Fitting a minibinder to a ferritin Dps family protein

The starting design is a minibinder of 75 residues, with three helices that lie against a largely helical surface of its target, a ferritin Dps family protein from unclassified Candidatus Dependentiae. Every structure and binding outcome described here comes from computational prediction, not from measurement.

Starting design: MDERLAEAAELQMDIFGDAMEELAEEYPDMSSEEFYRKMKELFIESLEELERRLREDEDFSEDEVDDIMERLLER

Target: MNLLEGIIMIKNKTLEIVDIDVKLLIDKLTTAFADEWMAAYQYWLGAKLARGPLRSEIAAELMVHYEEEISHATLLADRILQLGGDLRMFPHDWKRFGSCDYDAITNVQMLSVLQENLKGEQCAIAFYNDLLKMVQGKDFATQAIIMKILSDEIEHEQDIIQFLEDISA

Predicted starting complex, target first:
């Protein structure tokens, strides 16, 4: 079955209230989905591998961020499917579809781990802010999802900045 | 050592990705929620397969694999 033909044939109220090119919207949400999984993996690796000051406290928080990124990926996946998108994208594809550069943790020192996490959060904040501007007033259901995710990413950035200040006397 | 951890992490992602592709082929009609639940399970399960592959890899010593797995599994 051709997904694009399926979208055209199966019009419903969910699609009727979206005042944006649905294919473009699905592409942006798919990019976000890939980024969220890559961010989740980076947080998980950091939590497991990082060494240095405040390890126990910081690792616990990185695990919380990991779980929140998985929650974000789920919100995005559900929305993609509601819009008629295809979610059968595999982990091997995430780097190709993502817009943020999530490098594997290769330096386990806490400073390096947190710097990689910060880079990812700042990219995510920029991406979600732009996506929010694209959908505001045009797709309220997506707007609500993106507002929640953006708020969470801002909190993540604040947490990481605080940890960086705490370990950098 | 950090180079070895990076190599192991890349291998884990390959194992995870292969498992997800296999899941999708075996269950083409699986719901999105079931797919994500399985994705999380397979992510954890990939660590068991990672250990097996690292111990079979001539480039990794037993001490290196022990250290890697201790860190990843908190043993």
């Amino acid at each position: 079955m051709n997904l694009l033909e399926g979208i055209i044939m199966i019009k419903n109220k969910t699609l009727e209230i979206v005042d944006i090119d649905v294919k473009l919207l699905i592409d942006k949400l798919t990019t976000a989905f890939a980024d969220e999984w890559m961010a989740a993996y980076q947080y998980w690796l950091g939590a497991k591998l990082a060494r240095g000051p405040l390890r126990s406290e910081i690792a616990a928080e990185l695990m919380v961020h990991y779980e929140e990124e998985i929650s974000h990926a789920t919100l995005l996946a559900d929305r993609i499917l509601q819009l008629g998108g295809d979610l059968r994208m595999f982990p091997h594809d995430w780097k190709r579809f993502g817009s943020c550069d999530y490098d594997a943790i290769t330096n386990v020192q806490m400073l390096s781990v947190l710097q990689e996490n910060l880079k990812g959060e700042q990219c995510a904040i920029a991406f979600y802010n732009d996506l929010l501007k694209m959908v505001q007033g045009k797709d309220f259901a997506t707007q609500a999802i993106i507002m929640k995710i953006l708020s969470d990413e801002i909190e993540h950035e604040q947490d990481i900045i605080q940890f960086l200040e705490d370990i950098s006397a | 050592m950090d180079e070895r951890l990076a190599e192991a992490a890349e291998l884990q992602m390959d194992i995870f990705g292969d498992a997800m592709e296999e899941l999708a082929e075996e269950y083409p009609d699986m719901s999105s929620e079931e797919f994500y639940r399985k994705m999380k399970e397979l992510f954890i399960e990939s660590l068991e397969e990672l250990e097996r592959r690292l111990r079979e890899d001539e480039d990794f010593s037993e001490d290196e694999v022990d250290d890697i797995m201790e860190r990843l599994l908190e043993r």

On the binder's first helix, Q12 hydrogen bonds to target Y41, while M13 and F16 settle among target W37, Y41, P91 and W94. The second helix brings binder M39, F43 and L47 to the aromatic surface running from target W94 to W44. Near the binder's end, R71, L72 and E74 lie around target K48 and L49. Each round mutates the best design so far, and only improvements are carried forward.

Round 1. What happens with P28E, in the loop after the binder's first helix?

Result: Computed binding goes down, and P28 stays. Its backbone hydrogen bonds to target R88, whereas the glutamate variant cannot be placed reliably. Proline may hold the loop in a useful shape, but there are no dependable new contacts to check this against.

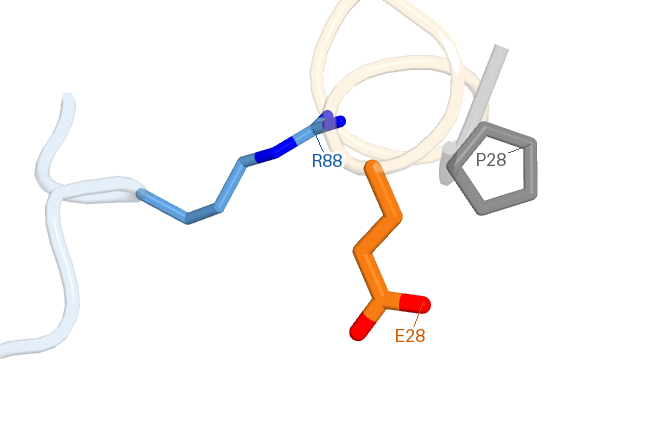
P28E is shown near target R88, with the variant laid onto the earlier pose, the old side chain gray, the new one orange and the target residue blue. Each close-up shows one of several predicted models, with close polar atoms joined by dashes; the discussion ignores those that don't recur across predictions.

Round 2. How does E74L, in the binder's tail, affect the interface?

Result: The modelled interface deteriorates, so E74 remains. The glutamate rests against target K48 and forms a salt bridge with it. Leucine finds no lasting partner, and binder A24 also loses touch with target R88. Removing the charge pair is the likely cost.

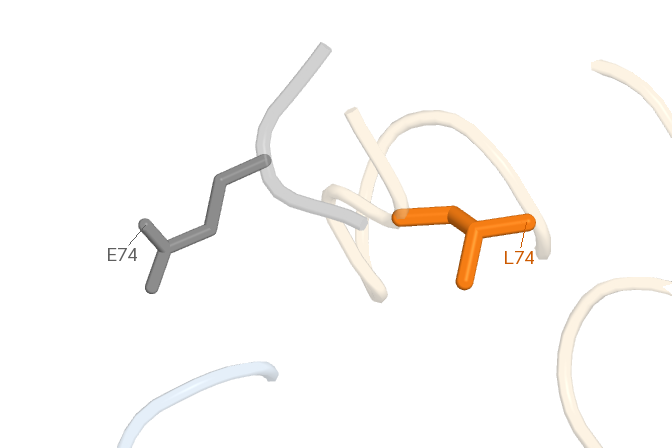
E74L is shown with the old binder laid onto the new pose and no target residue near enough to draw.

Round 3. What does E21M do on the binder's first helix?

Result: Computed binding is about the same, and the mutation is not kept. Methionine touches target F90 and H92 as glutamate does, but gives up the hydrogen bond to H92. The contact between binder A24 and target R88 also goes. Either the hydrogen bond contributes little or nonpolar packing makes up for it.

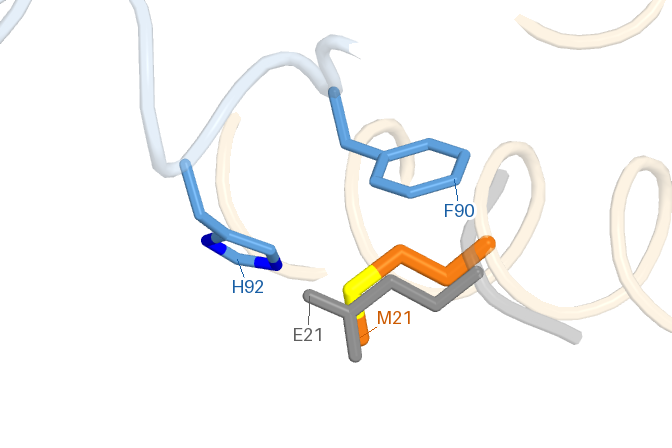
E21M is shown beside target F90 and H92.

Round 4. How does the design respond to M13A, in the middle of the first helix?

Result: It is predicted to bind worse, and M13 is retained. Methionine reaches the rings of target Y41 and W94, while the alanine variant's pose is uncertain. A lone methyl group probably leaves a gap where the longer side chain fits.

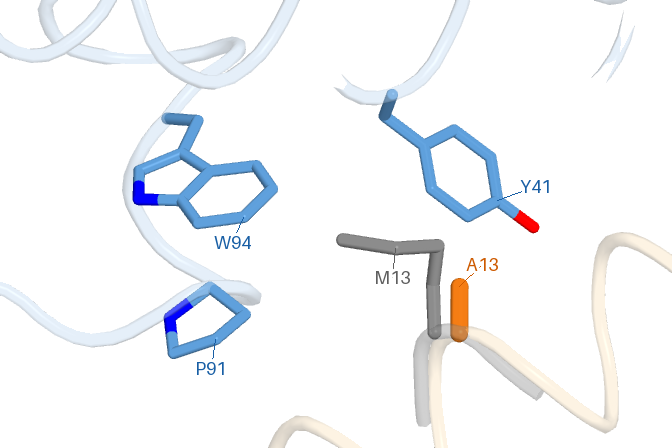
M13A is shown with target Y41, P91 and W94.

Round 5. What follows from M20F, two turns farther along?

Result: Computed binding goes down, so M20 stays. Methionine touches target P91, and phenylalanine reaches both P91 and F90. Elsewhere, however, binder Q12 parts from target W44 and binder A24 from target R88. The rigid ring may gain its local contact by shifting the rest of the helix.

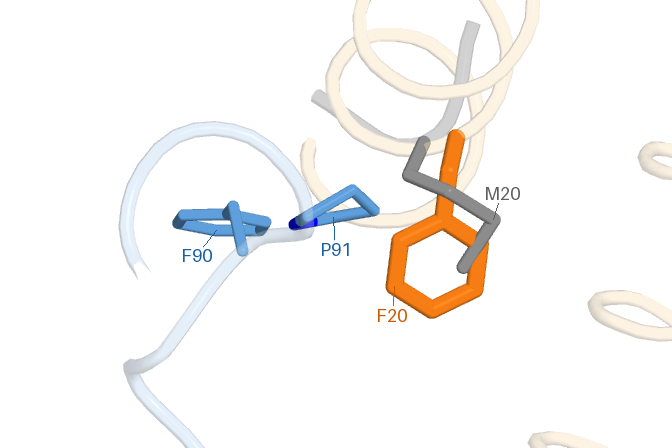
M20F is shown next to target F90 and P91.

Round 6. What is the effect of F16W, which enlarges a ring on the first helix?

Result: The modelled interface improves, and F16W joins the best design so far. Tryptophan keeps the same target partners, W37, P91 and W94, and its broader ring plausibly covers them more fully. Binder D2 gains contact with target V108, binder M20 meets target F90, and binder S32 hydrogen bonds to target D86. The contacts lost in round 5 disappear here too, so those losses alone do not decide an outcome.

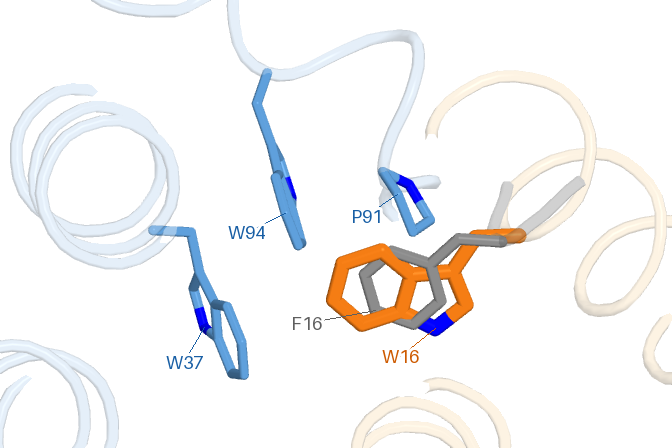
F16W is shown among target W37, P91 and W94.

Round 7. With W16 in place, how does F43L on the second helix fare?

Result: The variant is predicted to bind better, and F43L is carried forward. Leucine keeps phenylalanine's contacts with target Y41 and W44 and adds target Y66. Binder Q12 regains target W44, binder W16 reaches target Y41, and binder K40 forms a salt bridge with target E67, although binder D2, L5 and A9 lose some packing. The smaller side chain may let the helices settle more closely onto the aromatic surface.

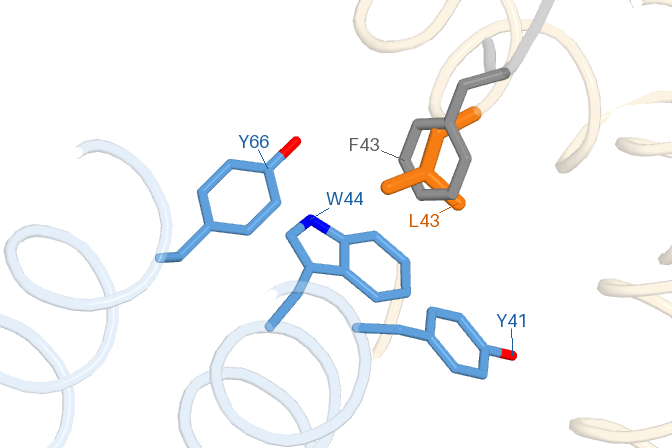
F43L is shown with target Y41, W44 and Y66.

Round 8. What comes of L72I, a swap between isomers on the third helix?

Result: The modelled interface deteriorates, and L72 is kept. Leucine touches both W44 and L49 of the target, but isoleucine touches only W44. Both are hydrophobic, so shape is the likely cause: branching nearer the backbone puts less bulk at the tip.

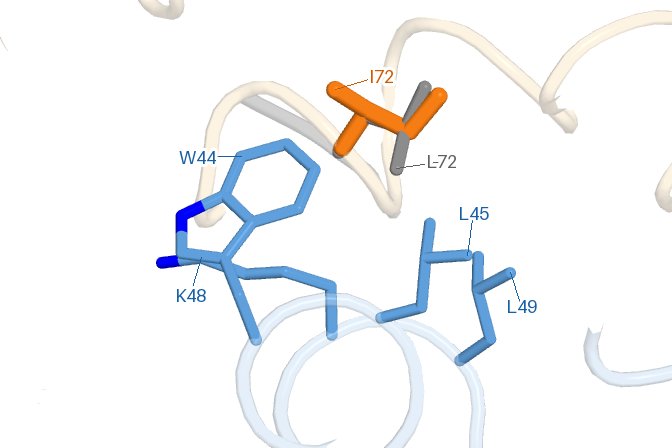
L72I is shown near target W44, L45, K48 and L49.

Round 9. How does S32M, early in the second helix, change things?

Result: Computed binding goes up, and S32M is adopted. In the best design so far, serine only grazes target D78 and L81. Methionine lies against target L81 and L87, which suggests that a long nonpolar side chain suits this leucine patch. Binder D2, L5 and E21 also gain packing with target N107, V108 and H92, respectively.

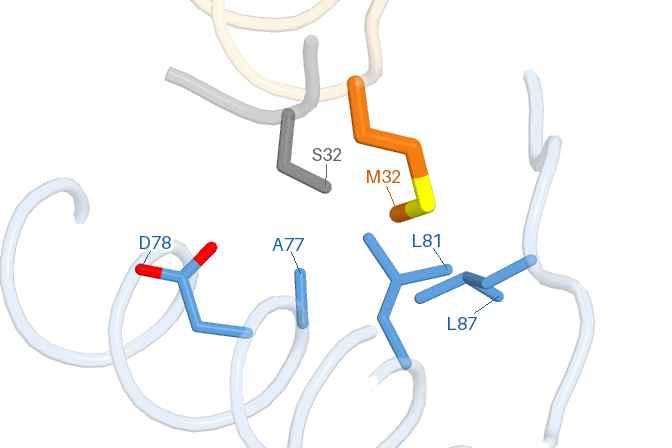
S32M is shown with target A77, D78, L81 and L87.

Round 10. What does D2Y do at the start of the binder?

Result: Predicted binding holds about level, so D2 stays. Aspartate touches target T106 and N107, whereas tyrosine meets target R51 and V108 and hydrogen bonds to R51. Binder L5 trades target V108 for I105, binder A9 packs against target Y41, and binder E10 pairs with target K95. The contacts do not explain why these gains bring no clear benefit.

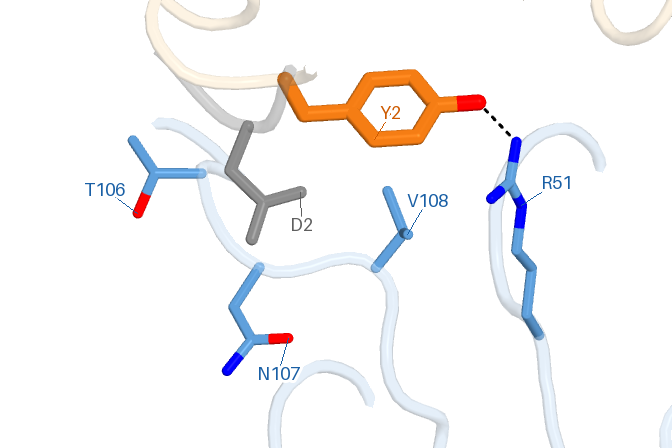
D2Y is shown with target R51, T106, N107 and V108.

Round 11. What happens with L47Y on the second helix?

Result: The design is predicted to bind far worse, and L47 remains. Leucine rests on target W44, but with tyrosine no trustworthy arrangement of the complex emerges. The larger ring or its polar hydroxyl may not fit here, though the uncertain structure leaves the cause open.

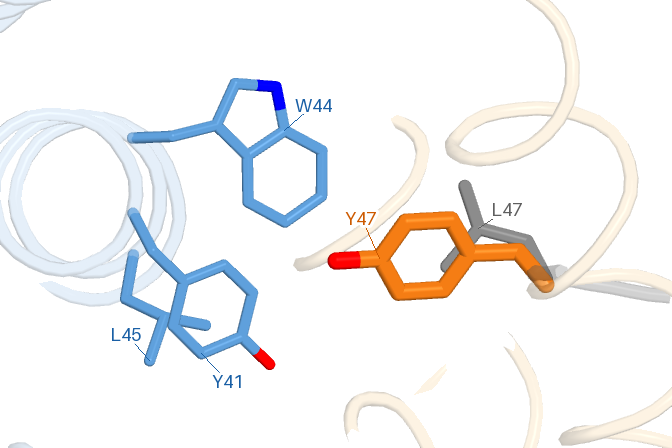
L47Y is shown near target Y41, W44 and L45.

Round 12. How does K40I, on the same helix, turn out?

Result: Computed binding goes down, so K40 is retained. Lysine lays its chain along target Y66 and I70 and forms a salt bridge with target E67. Isoleucine merely brushes target W37, Y66 and I70. It has no charge to offer and appears too short to replace the packing.

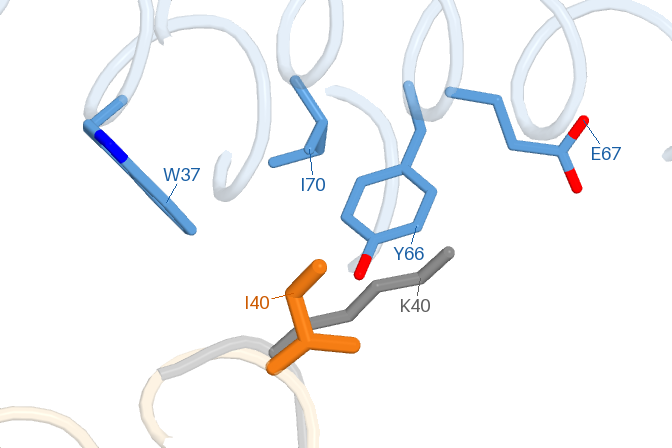
K40I is shown with target W37, Y66, E67 and I70.

Round 13. What is the effect of Y36M, one turn earlier?

Result: The modelled interface improves, and Y36M is kept. By this stage tyrosine packs only against target F33, while methionine reaches target F33, W37, A73 and T74. A flexible chain probably follows this surface better than a flat ring. Binder A9 gains packing with target Y41, while binder D2, L5 and M20 lose target N107, V108 and P91, respectively.

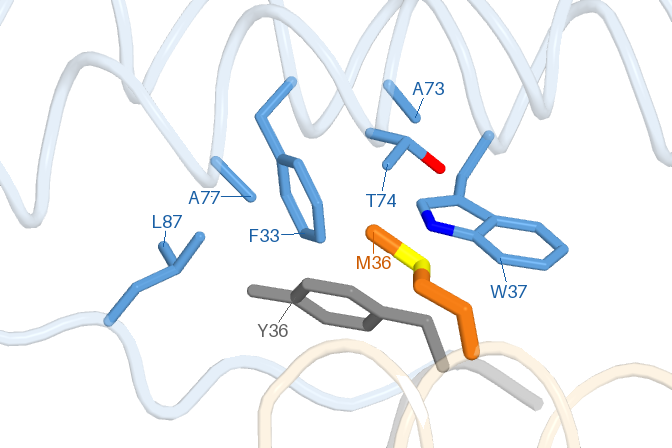
Y36M is shown among target F33, W37, A73, T74, A77 and L87.

Round 14. What does E25I do, late in the first helix?

Result: The modelled interface is neither clearly better nor worse, and E25 stays. Both side chains only skim target R88, so this position seems too peripheral for the swap to matter.

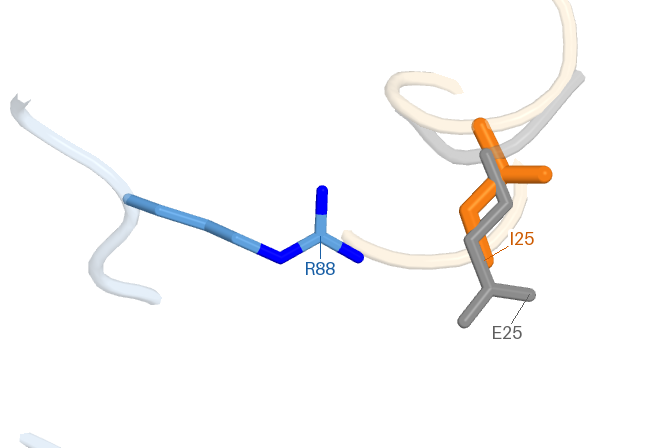
E25I is shown beside target R88.

Round 15. How does the design respond to D14L, also on the first helix?

Result: Computed binding is essentially unchanged, and D14 remains. Leucine, like aspartate, makes only glancing contact with target H92. The added hydrophobic surface apparently has little to pack against.

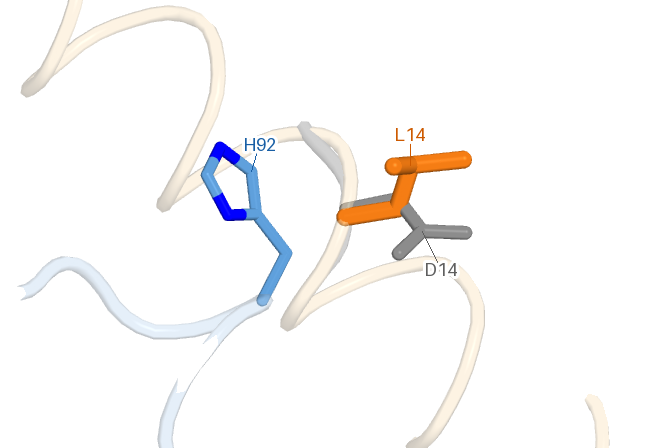
D14L is shown beside target H92.

The best design overall is F16W+S32M+Y36M+F43L. It is predicted to bind far better than the starting design, and its interface is modelled with confidence.

Final design: MDERLAEAAELQMDIWGDAMEELAEEYPDMSMEEFMRKMKELLIESLEELERRLREDEDFSEDEVDDIMERLLER

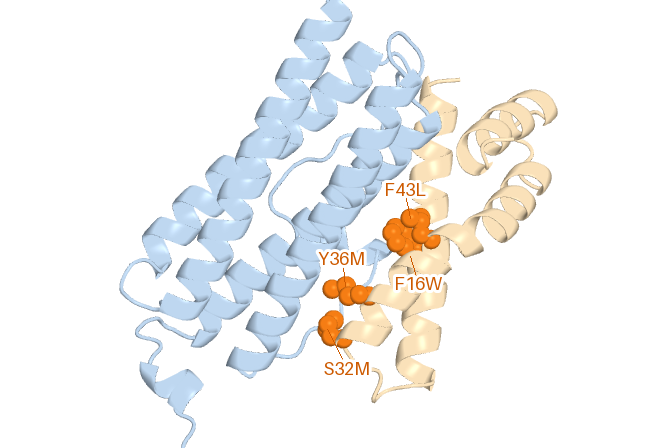
The final complex is shown with the target pale blue, the binder pale orange and the side chains of F16W+S32M+Y36M+F43L as orange spheres.

For this target, the predictions favor a closely fitted nonpolar core over target W37, Y41, W44, P91 and W94. On the binder, that means a broad tryptophan ring at 16, methionine's reach at 13, and leucines at 43, 47 and 72. Flexible methionines are favored beside the core, at 20 by target F90, at 32 by target L81 and at 36 by target F33 and W37. At the edges, the predictions favor keeping binder K40 opposite target E67, binder E74 opposite target K48, and proline in the loop at 28. Binder Q12 and M39 also sit in the modelled interface, but no mutation tests them.

The changes to avoid, by these predictions, are tyrosine at 47 above all, then phenylalanine at 20, alanine at 13, isoleucine at 72, glutamate at 28 and nonpolar replacements for the charges at 40 and 74. The more hydrophobic residues tried at 2, 14, 21 and 25 bring no clear computed gain. Hydrophobic side chains are favored where their size and shape match the target surface they face.